The target was a helix-turn-helix transcriptional regulator from unclassified Caudoviricetes, possibly one domain of the full protein.

Target sequence: MPKVTLTESDRMRERLATVIRVEMARQGTTTAKVAEKMDISRGALHYKVQDPGKLTVRELGQVVRMLHIPKEDLMEAIYGR

Starting antibody Fv, with heavy (H:) and light (L:) chains each numbered sequentially: VH: EVKLEESGGGLVQPGGSMKLSCVASRFGDGLGLMNWVRQSPEKGLEWVAQIWDEEFNYATHYAESVKGRFTISRDDSKSSVYLQMNNLRAEDTGIYYCTGGKDWNWGQGTLVTVSA VL: DIVMTQAAPSVPVTPGESVSISCRSSKSHSELSYLSGLYWFLQRPGQSPQLLIYRTSNRASGVPDRFSGSGSGTAFTLRISRVEAEDVGVYYCMQATITSLTFGAGTKLELK

Computed backbone of the complex, before any changes:
């Protein structure tokens, strides 16, 4: 198969997913606890963390606030570098 | 609030082995990413090892100075992190702290002395 | 390999004075993973280290607002306004990546 070049949108979503997953691990929180505060199922949040493009703007805001993701990290995830 | 307590330190001869334990008292979330960091007058704070949580398949990383001799492990059901130290050297002497998690909490440390 | 340099091994200060402590990384943010972060810890005499600042500029829970962090690229600064006697101790910067942590050698804050 030819190698598919990732788009910037693909790279942005990957960076954002990684930021969320890394921050959850560093804080020692769980998908279940975050999902409970967002009033969605644990399974739904799991899939949205794997592909943050499925998060609504509201949901992204909730995740960022709950995890205390610094503005710098969020900006780098979205804009790249 | 998470409180961390290290144990298992003591006096050991060069070439010996020792296992450190860290127990967390938890009032909320899991342990998260956990580390061992040691401190000596000569080197100050020096990172030794880390272990990620289940989400990252318990991935481990080590400082080059301990790689192959030390093994970090965890048992989340006991809220515990461990450091197996083999083939100890004089330069491994120091206070060993367990640290990490949400507030980057530190235990009180346990002293390891490697002396002939 | 990352080297963290705190050029000043000690800084004398008078209570009420403001002070800055510098930290430099051998690798810029662009050379490190975007998941890297710069942290500051204080170790008071006879105590374990405690977190002051995470990810360059965010104060940890319970840390007074007279502590602030800043920086970008390779150069980082911890500022302490209106130093108090309880602020004495050794200040360490630390760079975290996904696979490693690296501490600076520390800067001791001493009262004159």
């Amino acid at each position: 198969m030819p190698k598919v070049t990732l788009t910037e949108s693909d790279r942005m979503r990957e960076r954002l997913a990684t930021v969320i997953r890394v921050e959850m691990a560093r804080q020692g929180t769980t998908t279940a606890k975050v999902a409970e505060k967002m009033d969605i199922s644990r399974g739904a949040l799991h899939y949205k963390v794997q592909d943050p493009g499925k998060l609504t703007v509201r949901e992204l805001g909730q995740v960022v606030r709950m995890l205390h993701i610094p503005k710098e990290d969020l900006m780098e995830a979205i804009y790249g570098r | 609030e998470v409180k961390l307590e290290e144990s298992g330190g003591g006096l050991v001869q060069p070439g010996g082995s020792m296992k450190l334990s860290c127990v967390a008292s938890r009032f909320g979330d899991g342990l998260g990413l956990m580390n061992w960091v040691r401190q000596s007058p000569e080197k100050g704070l020096e990172w030794v090892a880390q272990i990620w949580d289940e989400e990252f398949n318990y991935a481990t990383h080590y400082a080059e100075s301990v790689k192959g001799r030390f093994t970090i492990s965890r048992d989340d059901s006991k809220s515990s992190v461990y450091l197996q130290m083999n083939n100890l050297r004089a330069e491994d002497t120091g206070i060993y702290y367990c640290t990490g998690g949400k507030d980057w909490n530190w235990g009180q440390g346990t002293l390891v002395t490697v002396s002939a | 390999d990352i080297v963290m340099t705190q050029a000043a091994p000690s800084v004398p200060v008078t209570p009420g004075e403001s002070v800055s402590i510098s930290c430099r990384s051998s690798k810029s943010h662009s050379e490190l993973s975007y998941l890297s972060g710069l942290y500051w810890f204080l170790q008071r005499p006879g105590q374990s280290p405690q977190l002051l600042i995470y990810r360059t500029s965010n104060r940890a829970s319970g840390v007074p607002d007279r502590f602030s962090g800043s920086g970008s690229g390779t150069a980082f600064t911890l500022r302490i306004s209106r130093v108090e006697a309880e602020d004495v101790g050794v200040y360490y910067c630390m760079q975290a990546t996904i696979t490693s942590l690296t501490f600076g050698a520390g800067t001791k804050l001493e009262l004159k």

All structures and outcomes came from a prediction model and its scoring of the interface, not from laboratory measurement.

The first step, H:p.Trp52Tyr in CDR-H2, was far inferior to the starting design by the score. H:Trp52 had rested against target Val22 and Ala25. The smaller ring may have covered this nonpolar patch less well in this background, but the variant could not be placed reliably on the target. The starting design remained the incumbent.

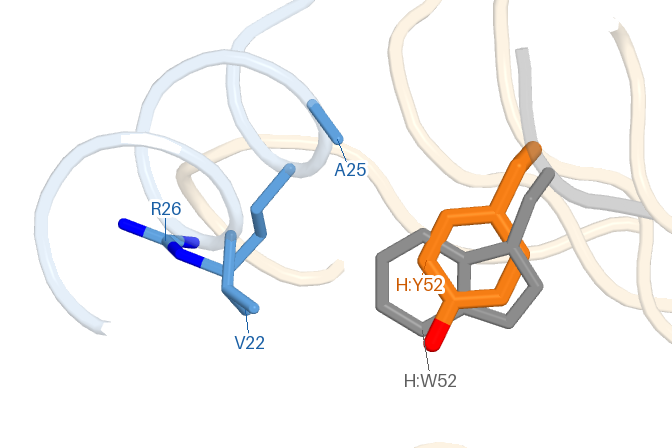
H:p.Trp52Tyr is shown with the old side chain in gray, the new one in orange, and target Val22, Ala25 and Arg26 in blue. Here and below, any dashes link polar atoms that lie close in one sampled model; the discussion ignores those that don't recur across predictions.

In the same loop, H:p.Phe56Val was predicted to be helpful and gave a new incumbent. Phenylalanine had touched target Arg21, Val22 and Ala25, whereas valine reached only Ala25. H:Trp52 gained contact with target Arg26, H:Glu55 traded its salt bridge to target Arg21 for packing against Ala25, and L:Ile98 lost target Val22. The smaller residue perhaps let the loop settle differently, although the contacts alone did not explain the gain.

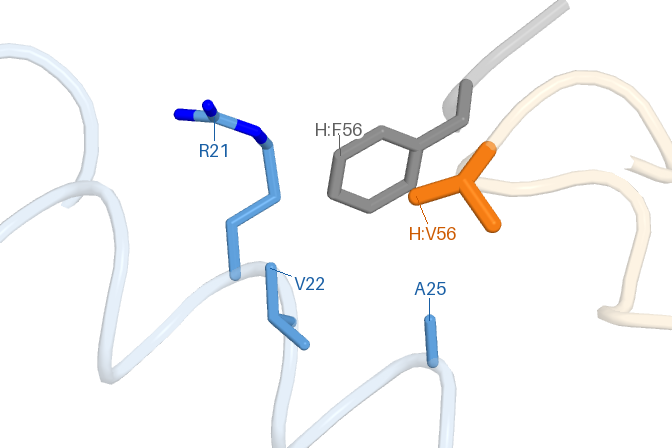
H:p.Phe56Val is shown beside target Arg21, Val22 and Ala25.

Next, L:p.Tyr34Arg in CDR-L1 was predicted to be very harmful and was discarded. The tyrosine had lain against target Arg15, Val19 and Glu76, and the variant had no dependable binding mode. A flexible cation was plausibly a poor substitute for a ring beside a valine and another arginine.

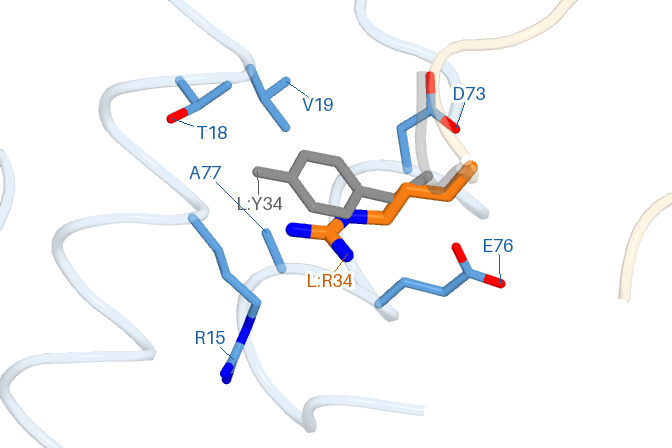
L:p.Tyr34Arg appears with target Arg15, Val19 and Glu76.

The fourth step combined H:p.Lys102Trp in CDR-H3 with L:p.Ser36His in CDR-L1 and was far inferior by the score, so neither was kept. H:Lys102 had leaned on target Gln27, while L:Ser36 had no consistent partner. Both edits added bulk, but without a trustworthy structure or separate variants, neither could be blamed alone.

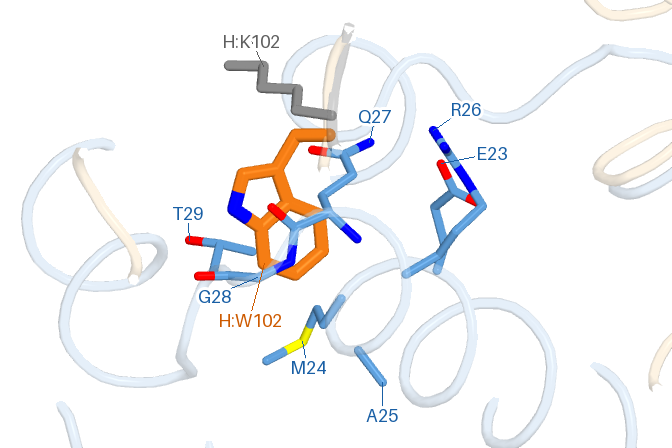
H:p.Lys102Trp is overlaid on the incumbent's pose, near target Glu23 through Thr29.

L:p.Tyr34Ser was also far inferior to the incumbent by the score and was dropped. The complex was not modelled with confidence, but serine was presumably too short to replace the ring's packing against target Arg15, Val19 and Glu76. Because serine is neutral, added charge could not be the whole explanation at this position.

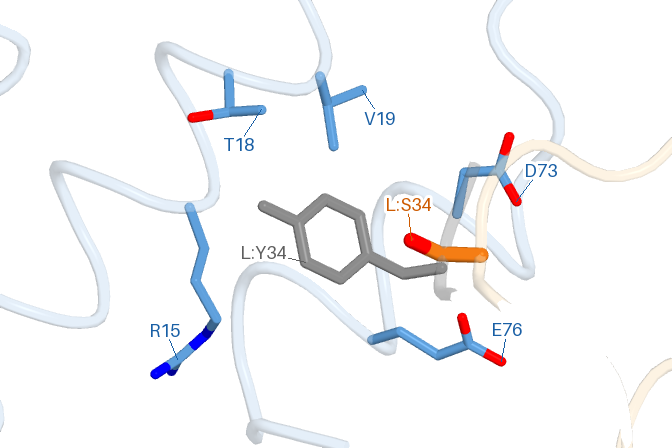
L:p.Tyr34Ser is drawn with target Arg15, Val19 and Glu76.

Pairing H:p.Trp104Gln in CDR-H3 with L:p.Tyr34Lys was predicted to be harmful, and the incumbent stood. H:Trp104 had made no stable target contact, and the variant's placement was uncertain. The outcome fitted a need for the ring of L:Tyr34, although the heavy-chain edit could have contributed indirectly.

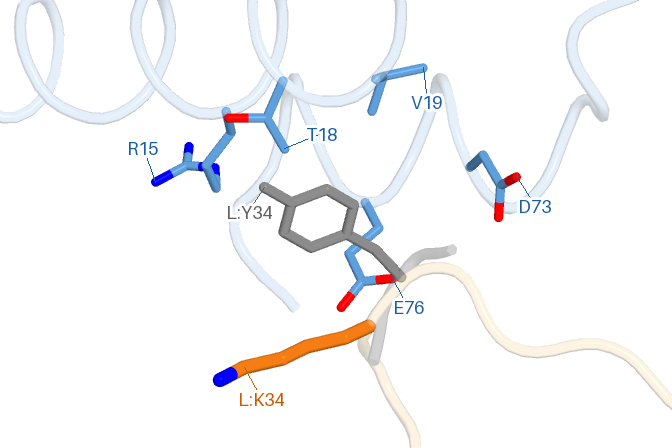
L:p.Tyr34Lys is shown near target Arg15, Val19 and Glu76.

In CDR-H1, H:p.Gly30Ile was inferior by the score and was rejected. The glycine had formed a main-chain hydrogen bond with target Gly28. No reliable pose emerged for isoleucine, whose branched side chain may have hindered the close approach of the two backbones.

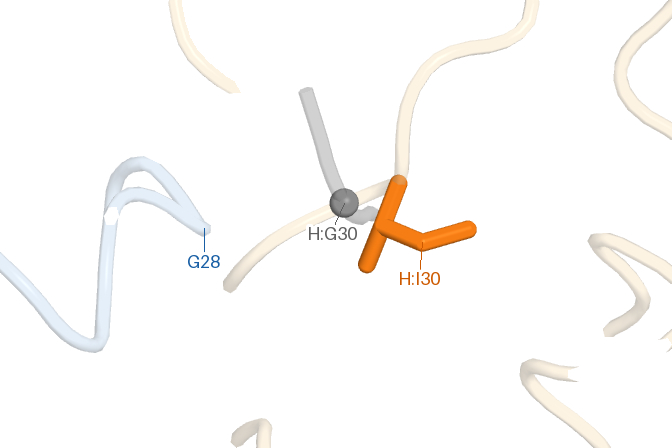
H:p.Gly30Ile is superimposed on the incumbent's pose beside target Gly28.

The eighth step, H:p.Leu33Asn in the same loop, was predicted to be very harmful and was not retained. Leucine had both packed against target Arg26 and shared a backbone hydrogen bond with it. The new contacts were uncertain, but since asparagine offers the same backbone groups, the loss of nonpolar packing seemed the likelier cause.

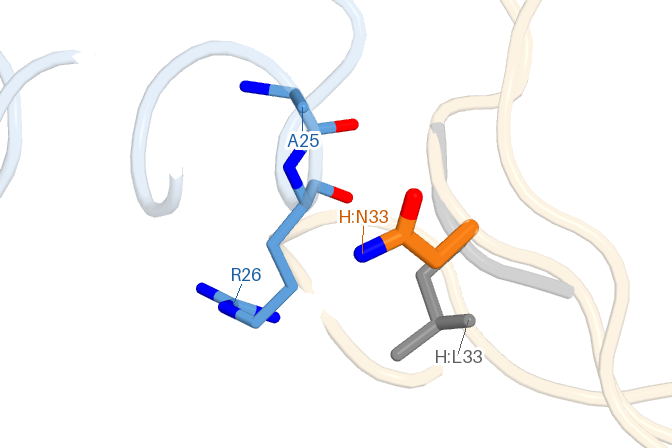
H:p.Leu33Asn is laid onto the incumbent's pose with target Ala25 and Arg26.

Back in CDR-H2, H:p.Glu55Asn was superior by the score and joined H:Val56 in the incumbent. Glutamate had only touched target Ala25, whereas asparagine also reached Met24 and hydrogen-bonded to the backbone of Thr29. An amide can donate as well as accept hydrogen bonds, which may have suited this site. Elsewhere, H:Lys102 and L:Leu35 gained backbone hydrogen bonds to target Arg26, and L:Leu35 met target Asp73. In exchange, H:Leu33 lost its bond to target Arg26, H:Val56 its contact with Ala25, and L:Arg55 its salt bridge to Asp73.

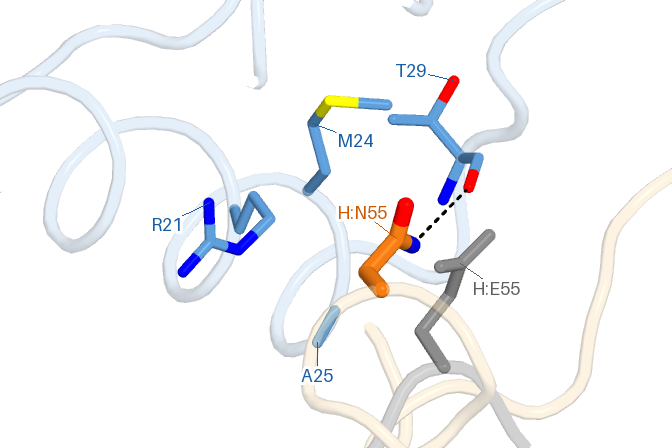
H:p.Glu55Asn appears among target Arg21, Met24, Ala25 and Thr29.

The nearby edit H:p.Asp53Leu was predicted to be very harmful and was set aside. Aspartate had sat against target Ala25, and the leucine variant could not be positioned with confidence. That contact did not explain the loss, though a short polar residue may have supported the loop's shape.

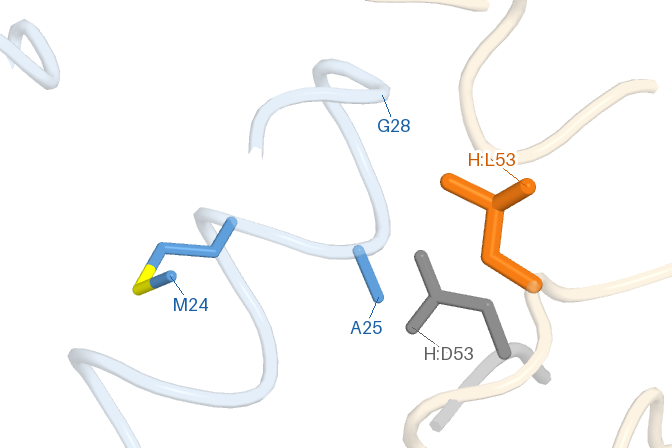
H:p.Asp53Leu is drawn beside target Met24, Ala25 and Gly28.

In CDR-L2, L:p.Arg55Trp was far inferior by the score, leaving the incumbent unchanged. Arginine had formed a salt bridge with target Glu23 and touched Pro70, while lying near the like-charged Arg26. Tryptophan kept only the Pro70 contact. H:Leu33 regained its backbone bond to target Arg26, but H:Lys102 lost its own, and H:Asn55 and L:Leu35 parted from target Met24 and Asp73, respectively. These scattered changes suggested that the bulky ring disturbed the fit beyond removing a charge pair.

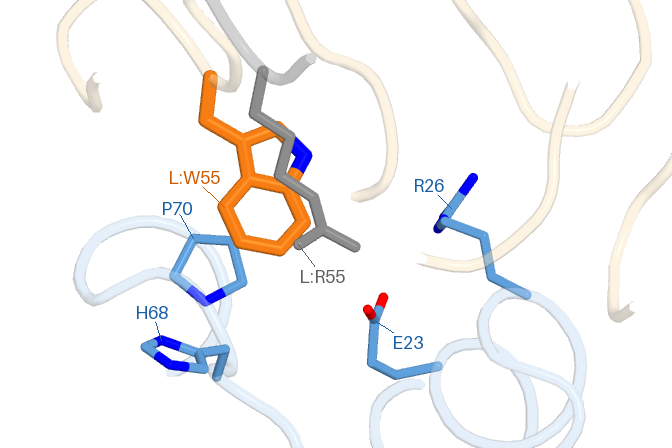
L:p.Arg55Trp is shown with target Glu23, Arg26, His68 and Pro70.

The twelfth step repeated H:p.Trp52Tyr, which was now predicted to be helpful and was carried forward. Tyrosine kept target Val22 and Ala25 but released Arg26. L:Tyr34 gained target Thr18, the L:Leu35 backbone bonded to target Asp73, and L:Arg55 no longer lay close to target Arg26. The background differed from that of the first step only by H:Val56 and H:Asn55, so the altered loop apparently changed which ring fitted best.

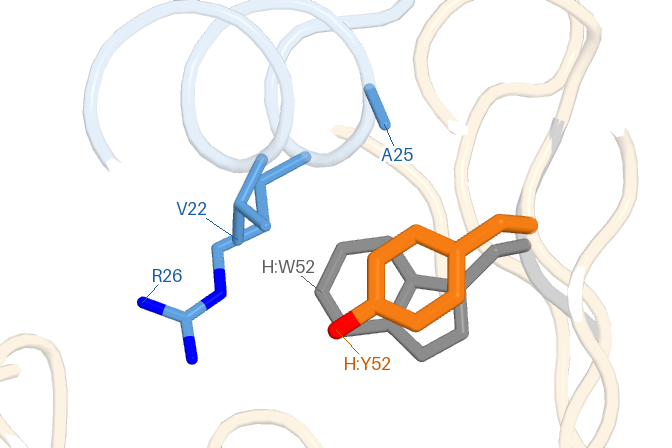
H:p.Trp52Tyr is seen against target Val22, Ala25 and Arg26.

Together, L:p.Leu35Gly in CDR-L1 and L:p.Arg55Asn were predicted to be harmless, but brought no clear gain and were not adopted. Glycine gave up leucine's packing against target Val19, Val22 and Asp73 while preserving the backbone bonds to Arg26 and Asp73. L:Arg55 by then touched only target Pro70, which asparagine merely grazed. The retained bonds, with a renewed contact between L:Ile98 and target Val22, may have cushioned the losses.

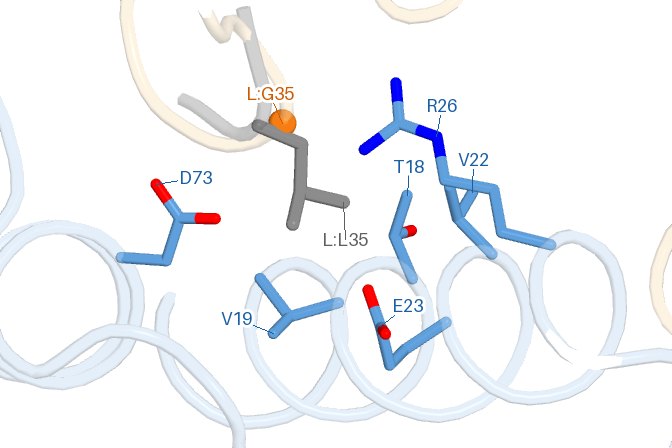
L:p.Leu35Gly appears with target Val19, Val22, Arg26 and Asp73.

H:p.Tyr52Phe with H:p.Lys102Arg was about equal by the score, and the incumbent stayed. Phenylalanine covered target Val22 and Ala25 as tyrosine had, suggesting that the hydroxyl mattered little. H:Arg102 still touched target Gln27 but lacked the backbone bond to Arg26, while L:Leu35 gained target Thr18.

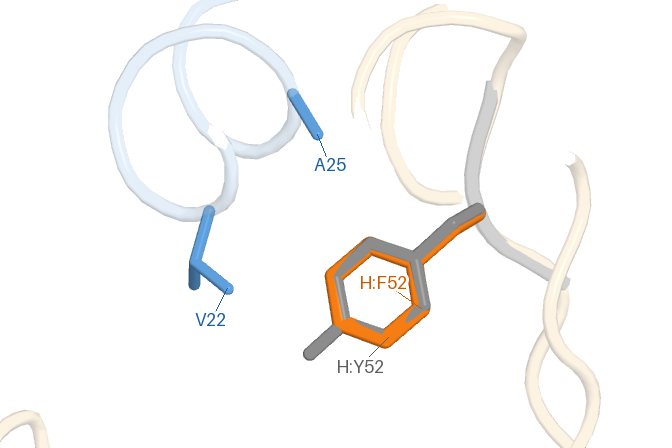
H:p.Tyr52Phe is drawn next to target Val22 and Ala25.

The fifteenth step joined L:p.His29Arg in CDR-L1 with L:p.Ala96Glu in CDR-L3 and was superior by the score, so both were kept. Histidine had hydrogen-bonded to target Glu76, whereas arginine formed salt bridges with Asp73 and Glu76 and lay against Glu72. L:Ala96 had lacked a regular partner, but glutamate packed against target Arg26 and paired with its charge. L:Leu35 also gained target Thr18. Both edits supplied complementary charge, a likely source of the gain, although their shares could not be separated.

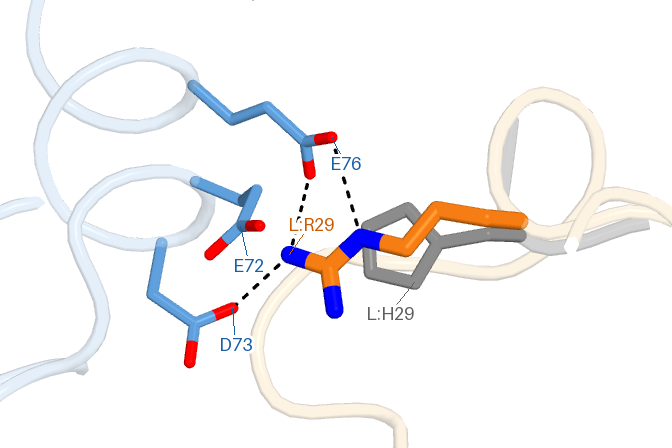
L:p.His29Arg is shown with target Glu72, Asp73 and Glu76.

This incumbent was the best design overall, far superior to the start by the score and with a confidently predicted interface. It carried H:p.Trp52Tyr, H:p.Glu55Asn, H:p.Phe56Val, L:p.His29Arg and L:p.Ala96Glu.

Final sequence: VH: EVKLEESGGGLVQPGGSMKLSCVASRFGDGLGLMNWVRQSPEKGLEWVAQIYDENVNYATHYAESVKGRFTISRDDSKSSVYLQMNNLRAEDTGIYYCTGGKDWNWGQGTLVTVSA VL: DIVMTQAAPSVPVTPGESVSISCRSSKSRSELSYLSGLYWFLQRPGQSPQLLIYRTSNRASGVPDRFSGSGSGTAFTLRISRVEAEDVGVYYCMQETITSLTFGAGTKLELK

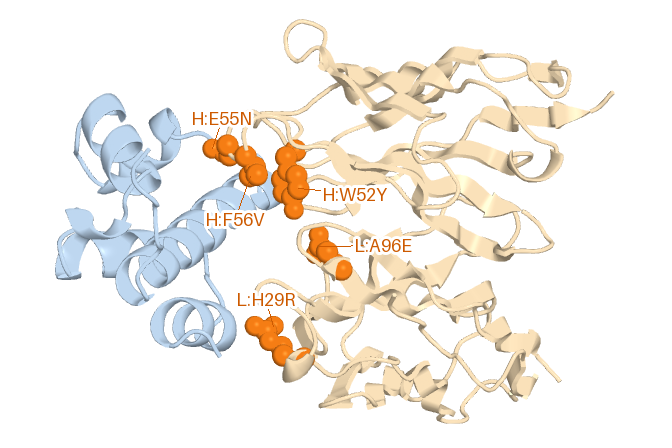
The final complex is shown with the target in pale blue, the binder in pale orange, and side chains that differ from the start as orange spheres.

Overall, the predictions favored nonpolar cover for the target's helical face at Val19, Val22 and Ala25, supplied by L:Tyr34, an aromatic ring at H:52 and a compact H:Val56, with a neutral amide alongside at H:55. They favored keeping H:Gly30 and H:Leu33, whose backbones bonded to target Gly28 and Ala25 in the final model, where H:Asp29 also paired with target Lys33. As a pair, they favored a cation at L:29 facing target Asp73 and Glu76 and an anion at L:96 facing target Arg26. They disfavored small or positively charged replacements for L:Tyr34, isoleucine at H:30, asparagine at H:33, leucine at H:53 and tryptophan at L:55. Tyrosine at H:52 was favored only once its loop neighbors had changed, so the predictions supported choosing those residues together.